# Shaping an antibody against a PaaI family thioesterase

The target was a bacterial thioesterase of the PaaI family. The site spanned an N-terminal helix, a stretch of β-sheet and neighbouring loops, where charged and hydrophobic side chains lay together. The binder was an antibody Fv, numbered here sequentially along each chain rather than by an antibody convention. All structures and binding outcomes were predicted by computer, and none was measured.

Target sequence: MARLNPQHIEAVIALINRGPFFEHLSMRVLELGPAHSLVEMEVGRKHLTPFGGLHGGAYAAVIDTAAYWSAYADLAEGVGLTTLDLRVDFLAPFQAGKIRVQGRCLRKGRTICLTEATAFDSENRQLAHGISKLMVLKKAQSIEDAVAFLGSAPLPPKFL

Starting antibody: VH: EVQLVESGAEVKKPGSSVKVSCKASGGTFDHESISWVRQAPGQGLEWMGRINPELGYARYAQKFQGRVTITADESTSTAYMELSSLRSEDTAVYYCARIGGLNGDSNGDYWGQGTTVTVSS VL: QSALTQPASVSGSLGQSVTISCTGTSSDGERVTADSWYQQHPGKAPNLMIYDKVPPSGVSNRFSGSKSGNTASLTISGLQAEDEADYYCSSYTANARIVFGGGTKLTVL

Predicted structure:
Amino acid sequence: MARLNPQHIEAVIALINRGPFFEHLSMRVLELGPAHSLVEMEVGRKHLTPFGGLHGGAYAAVIDTAAYWSAYADLAEGVGLTTLDLRVDFLAPFQAGKIRVQGRCLRKGRTICLTEATAFDSENRQLAHGISKLMVLKKAQSIEDAVAFLGSAPLPPKFL
Amino acid sequence: EVQLVESGAEVKKPGSSVKVSCKASGGTFDHESISWVRQAPGQGLEWMGRINPELGYARYAQKFQGRVTITADESTSTAYMELSSLRSEDTAVYYCARIGGLNGDSNGDYWGQGTTVTVSS
Amino acid sequence: QSALTQPASVSGSLGQSVTISCTGTSSDGERVTADSWYQQHPGKAPNLMIYDKVPPSGVSNRFSGSKSGNTASLTISGLQAEDEADYYCSSYTANARIVFGGGTKLTVL
């Protein structure tokens, strides 16, 4: 069985953290591995509703990100994902500071991945939870498309 | 209460390897990242790498890539750090730690007592 | 060279406030700003004093954190003798690695 190459994972994290939406929302992937991701978002004024709370769309964006990348490491090389749905339950208010979102791939099917993500504040209180289904794409939206768009050196092989 | 207990002090010759253990108790080993941080005499803290046992692999600081190996044994709740090709500059105290902020758990930042490794000819 | 730069030492008088700075650098297109502060007494392991901007449970609220641009600051109010220690800032890098600043020795006068 091929082994996941840790050098590939490090390069992917560095690459995707340069993404324009990641920069726009002040999001970073901190961990990425089999069935797992960890994403951080630094919440500031730009993320707030007119009422001063963290916008539901900002919650949705970071939860979507964690859910999506929790499925990445288990994909074959050259295979991509696209999001079919996202449902978010908002559980507590938040105004500023760091949130961390743990993503988990609950089931990797041949065609559909079921994923979830849970957002926590710095005191480990649960802020929001989401569930997302992703569709496996055999020849589209691979990590190499991100290499081309963002402009980086070729990635190390995904599997050793 | 989470506790991290490290193996005892070691004296090593240049060119050899050292493997320091870190046994966790009082918490969920599989879900907690364990980092290794060293501190040479009179110097600052230097992060070497970490492992999350649930993820099954480790990440390393660029300086130590190729010389350090971090592993975990879930059956004994023990993490290990092995540093190869030792030099006198590797003389340091080696800490294992569950560093706060990795998993958003500010109450879970725990450090081992430190393991002194002395590299001398 | 660390991506986080701290002064080598600072001093403050009993009962007063002191601020320790930690300035991140951009290196290889990576922006680094500290999000954590550790206190270390001689011969002891470090203790987490600030995660994000506030102390964790069980740490005095005399310790607080702030940020401006790429500089994080640790402020200790009502300075006490036992606050004399080394202080380290830390942060994740863009590659999900952790970096520590070089450390600051606080002397209480």

Each round mutated the incumbent, the best design up to that point, and was judged against it.

## The CDR3 loops against the helix and sheet

Round 1 made light-chain Y92->I in CDR-L3, which was predicted to boost binding. Isoleucine kept the backbone hydrogen bond to target R28 and the hydrophobic contact with target L30, but gave up tyrosine's packing against target R100. Some heavy-chain CDR-H2 contacts also disappeared, so the contacts did not explain the gain. This design became the incumbent.

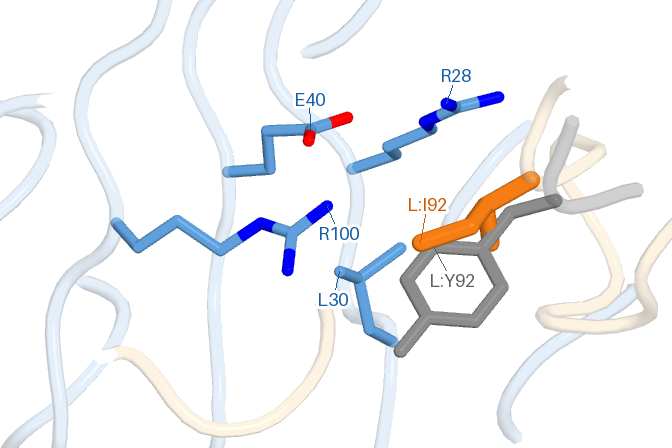
Light-chain Y92->I near target R28, L30 and R100, with the old side chain gray, the new one orange and target residues blue. Dashes in these pictures mark polar contacts in a single prediction; the text follows the consensus of the predictions, so the two can differ.

Round 2 paired heavy-chain G101->P in CDR-H3 with light-chain I92->L, and predicted binding diminished. Glycine's backbone had hydrogen-bonded to target R100, and isoleucine's to target R28. The mutant could not be placed reliably, leaving its contacts unknown. Proline may have distorted the loop, but neither mutation was isolated, and both were dropped.

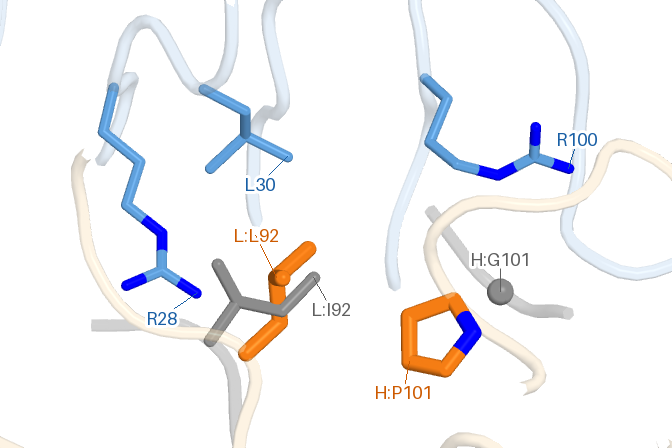
Light-chain I92->L and heavy-chain G101->P, with target R28, L30 and R100.

Round 3 introduced light-chain A94->P and N95->P, together predicted to boost binding. The old CDR-L3 residues had only grazed the target's helix and nearby strand. Now P94 rested against target R28 and L30, and P95 against target E10. Heavy-chain R59 gained a salt bridge to target E31, although heavy-chain G104 lost a hydrogen bond and light-chain A96 lost some packing. The proline rings plausibly stiffened the loop while supplying nonpolar surface. Both were carried forward.

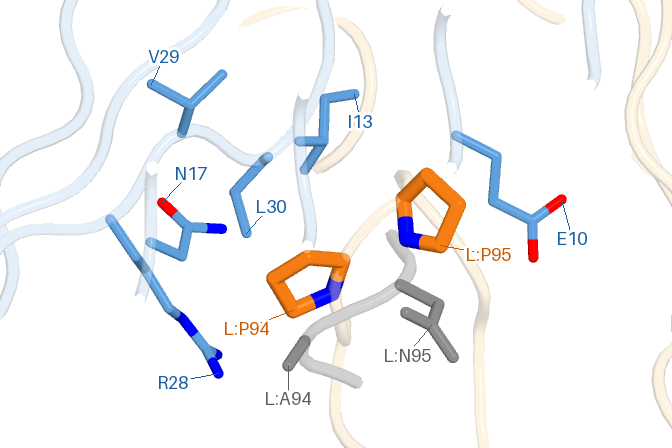
Light-chain A94->P and N95->P near target E10, R28 and L30, with the old binder laid onto the new pose.

Round 4 combined heavy-chain G101->I with light-chain P94->L and was predicted to diminish binding. Heavy-chain I101 merely brushed target R100, without glycine's backbone hydrogen bond. Light-chain L94 still touched target R28 but exchanged target L30 for the polar N17, a less natural partner for leucine. Either change could have outweighed a new salt bridge from heavy-chain R59 to target E10. The incumbent stayed.

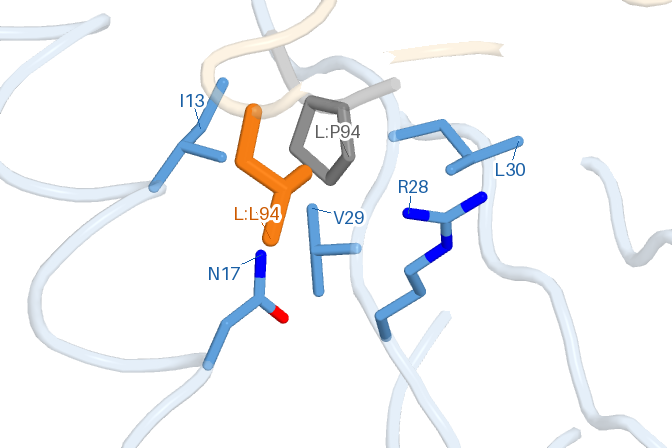
Light-chain P94->L, with target N17, R28 and L30.

Round 5 brought heavy-chain G100->K and G104->L into CDR-H3, giving a predicted boost in binding. Neither glycine had engaged the target firmly. K100 hydrogen-bonded to target N124 and the backbone of target S122. L104 settled against target L38, R100, Q102 and F120, while its backbone bonded to target N124. Light-chain D52 also gained a hydrogen bond to target S122. Covering a partly hydrophobic patch and engaging the adjacent polar loop could each have helped, and both mutations joined the incumbent.

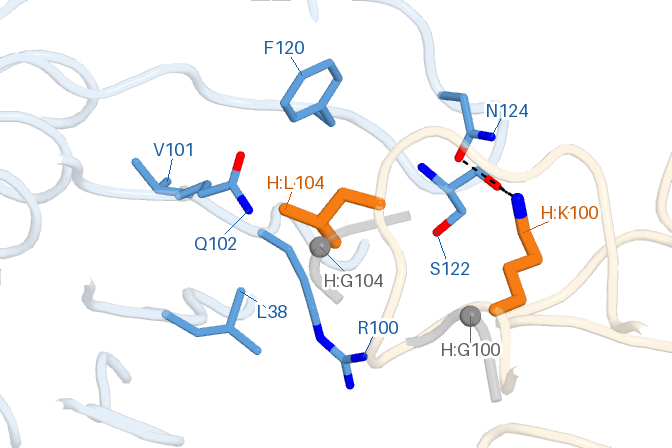
Heavy-chain G100->K and G104->L, with target L38, R100, F120, S122 and N124.

## CDR-H2 and the surface around target H36

Round 6 tried heavy-chain L55->Y with light-chain I92->L, leaving predicted binding about level. Heavy-chain L55 had lain against target G33 and H36, whereas tyrosine met P34 and H36. Light-chain L92 traded the backbone bond to target R28 for packing against target L30 and R100, and heavy-chain G101 lost its bond to that arginine. Gains and losses may have cancelled. Neither mutation was kept.

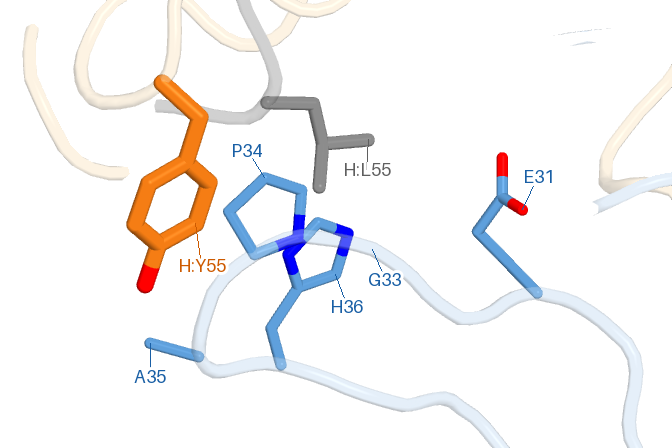
Heavy-chain L55->Y, with target G33, P34 and H36.

Round 7 made heavy-chain L55->Y alone, with no appreciable change in predicted binding. Tyrosine retained target H36 but not G33. Farther away, light-chain V54 gained contact with target E123, and light-chain D35 lost its packing against target K98. The target histidine apparently accepted an aliphatic or an aromatic neighbour. The incumbent kept leucine.

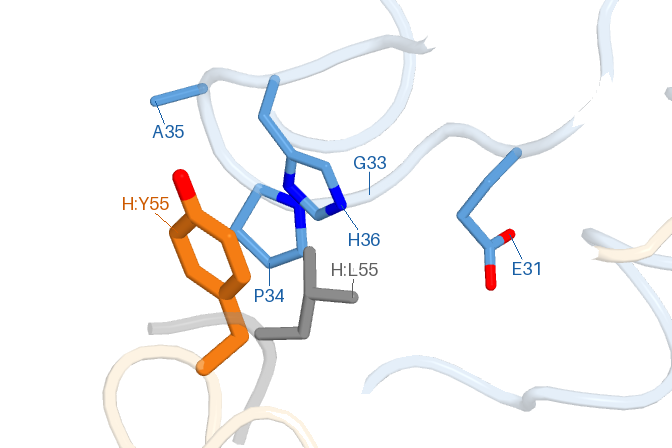
Heavy-chain L55->Y beside target G33, P34, A35 and H36.

In round 8, heavy-chain P53->I left predicted binding much as it was. Neither residue made lasting contact with the target. Nearby heavy-chain Y57 lost its contact with target P6 and its hydrogen bond to the target L32 backbone, at no evident cost. Proline was retained.

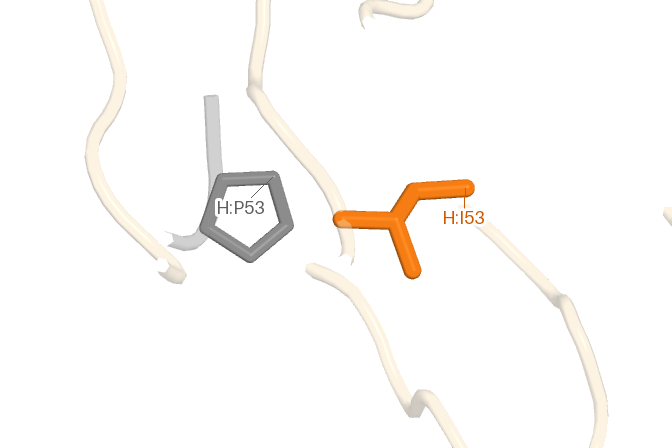
Heavy-chain P53->I, with no target residue close enough to draw.

Round 9 joined heavy-chain L55->Y to heavy-chain N107->D in CDR-H3, and predicted binding held steady. Tyrosine lay against target A35 and H36 instead of G33 and H36. Aspartate, like asparagine, only skimmed target N124, so its added charge had no apparent partner. The pair was set aside.

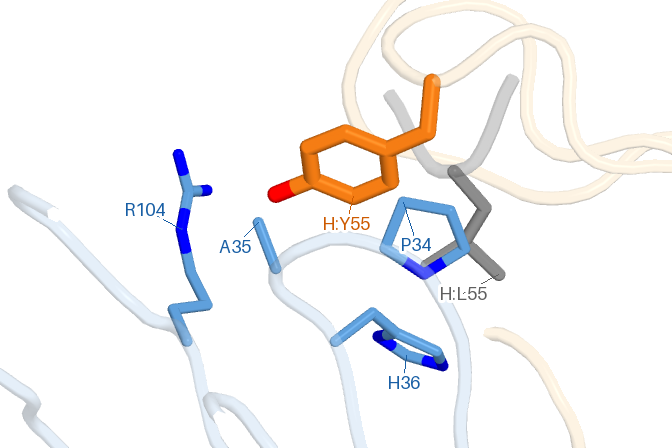
Heavy-chain L55->Y near target A35, H36 and R104, with the old binder laid onto the new pose.

Heavy-chain G56->S, in round 10, was predicted to have little effect on binding. Neither glycine nor serine engaged the target steadily, and the loss of heavy-chain K100's bond to target S122 seemed tolerable. The incumbent stood.

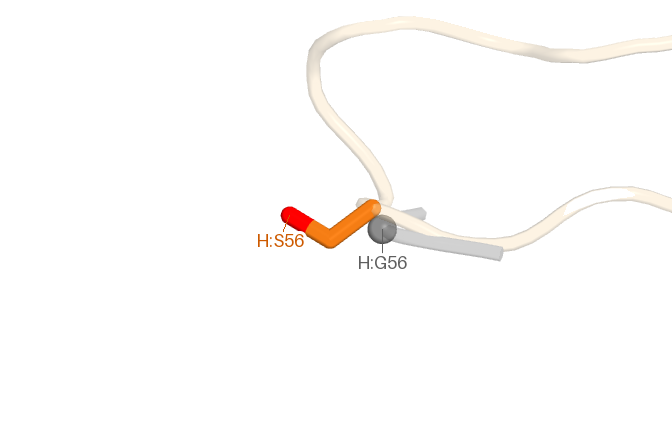
Heavy-chain G56->S, with no target residue near enough to show.

Round 11 made heavy-chain A58->T, which was predicted to diminish binding. This position had no stable target contact before or after, although neighbouring heavy-chain Y57 shifted from target P6 to P34. The β-branched threonine may have disturbed the loop's footing, but the contacts offered no clear explanation, since the P6 contact had been lost without penalty earlier. Alanine stayed.

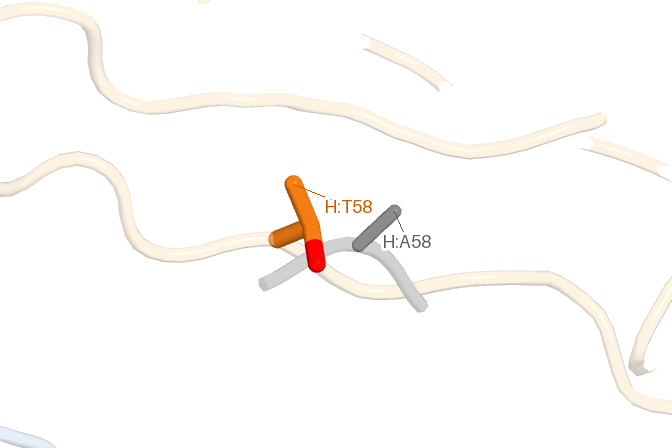
Heavy-chain A58->T, with no target residue within drawing range.

Round 12 combined heavy-chain L55->Y and K100->Q, with predicted binding essentially unchanged. Tyrosine touched target P34 and H36 and added a hydrogen bond to target R104. Glutamine preserved lysine's bond to the target S122 backbone but not that to N124. Because the tyrosine alone had been neutral, a positive charge at heavy-chain position 100 seemed dispensable. Neither mutation was adopted.

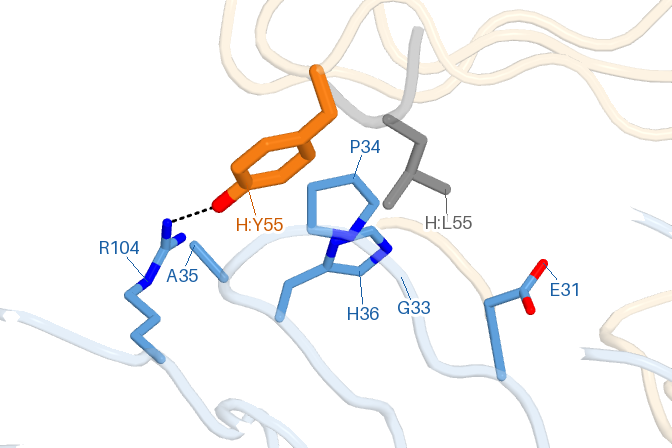
Heavy-chain L55->Y, with target P34, H36 and R104.

## Around target R100, S122 and E10

Round 13 paired heavy-chain G101->L with light-chain D52->I in CDR-L2, and modelled binding diminished. Leucine lost glycine's backbone bond to target R100. Isoleucine still touched target S122, but its nonpolar side chain could not replace aspartate's hydrogen bond. Heavy-chain Y57 and K100 also lost bonds to the target backbone. The accumulated polar losses may have been responsible, and both mutations were discarded.

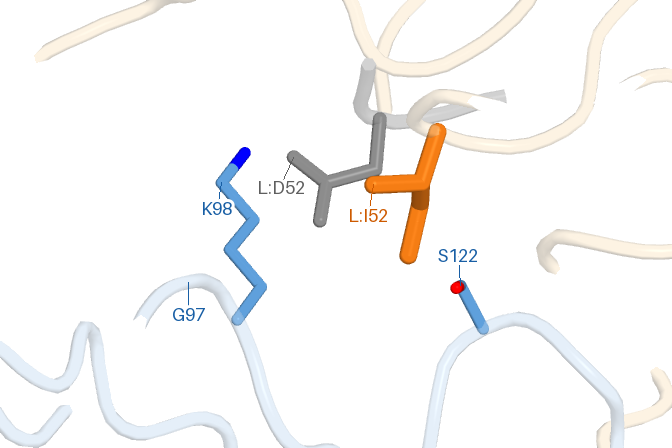
Light-chain D52->I, with target G97, K98 and S122.

Round 14 tested heavy-chain L104->T with light-chain R97->K, and predicted binding scarcely moved. Threonine kept the packing against target R100 and F120 and the backbone bond to N124, while letting go of target L38 and Q102. Lysine preserved arginine's salt bridge to target E10. A backbone bond to target R100 passed from heavy-chain G101 to heavy-chain K100. Partial coverage of the sheet patch seemed sufficient, but the incumbent remained.

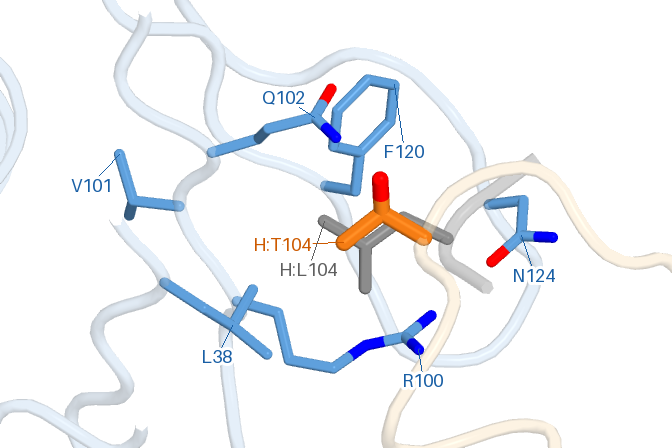
Heavy-chain L104->T, with target L38, R100, Q102, F120 and N124.

In round 15, light-chain R97->H made little difference to predicted binding. Histidine, shorter and mostly uncharged, lost the salt bridge to target E10 and found no steady replacement. That bridge therefore appeared to contribute little, and the mutation was not kept.

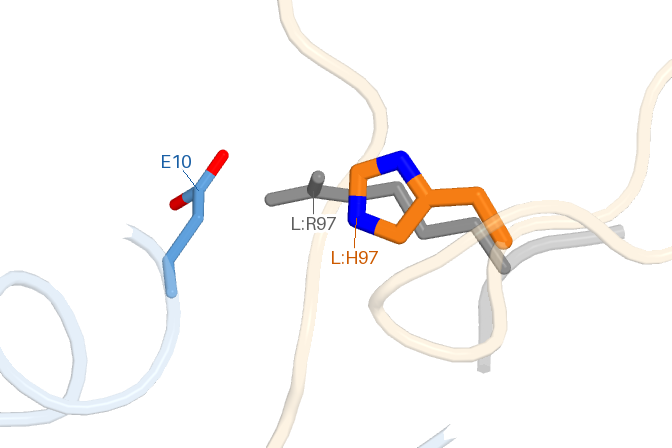
Light-chain R97->H, with target E10.

## What this target wants from a binder

The best design was the incumbent from round 5, carrying light-chain Y92->I, A94->P and N95->P with heavy-chain G100->K and G104->L. Its predicted binding was far better than that of the starting antibody, with moderate confidence in the modelled interface.

Final antibody: VH: EVQLVESGAEVKKPGSSVKVSCKASGGTFDHESISWVRQAPGQGLEWMGRINPELGYARYAQKFQGRVTITADESTSTAYMELSSLRSEDTAVYYCARIKGLNLDSNGDYWGQGTTVTVSS VL: QSALTQPASVSGSLGQSVTISCTGTSSDGERVTADSWYQQHPGKAPNLMIYDKVPPSGVSNRFSGSKSGNTASLTISGLQAEDEADYYCSSITPPARIVFGGGTKLTVL

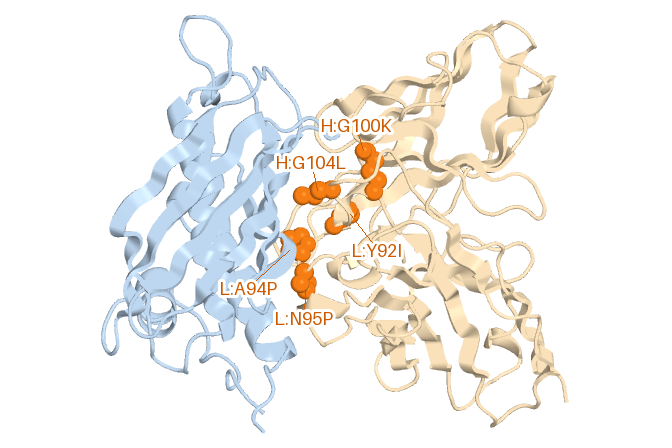
The whole final complex, with the target pale blue, the binder pale orange and side chains that differ from the start as orange spheres.

The predictions favored a compact, nonpolar CDR-L3 facing target E10, R28 and L30: isoleucine at light-chain 92 and, as a pair, prolines at 94 and 95. In CDR-H3 they favored a hydrogen-bonding side chain at heavy-chain 100, reaching target S122, together with one at 104 that covered target R100 and F120. Lysine and leucine served, while designs with glutamine or threonine, respectively, fared similarly. Around this core, heavy-chain R50 and R59 paired with target E31, and heavy-chain 55 accepted leucine or tyrosine against target H36. Light-chain 97 did not need its salt bridge.

The predictions disfavored threonine at heavy-chain 58. They also leaned toward keeping heavy-chain G101 and light-chain D52 and P94, with one caution: every design that replaced the glycine fared worse, but each also carried a light-chain mutation, so the blame could not be assigned to either change alone.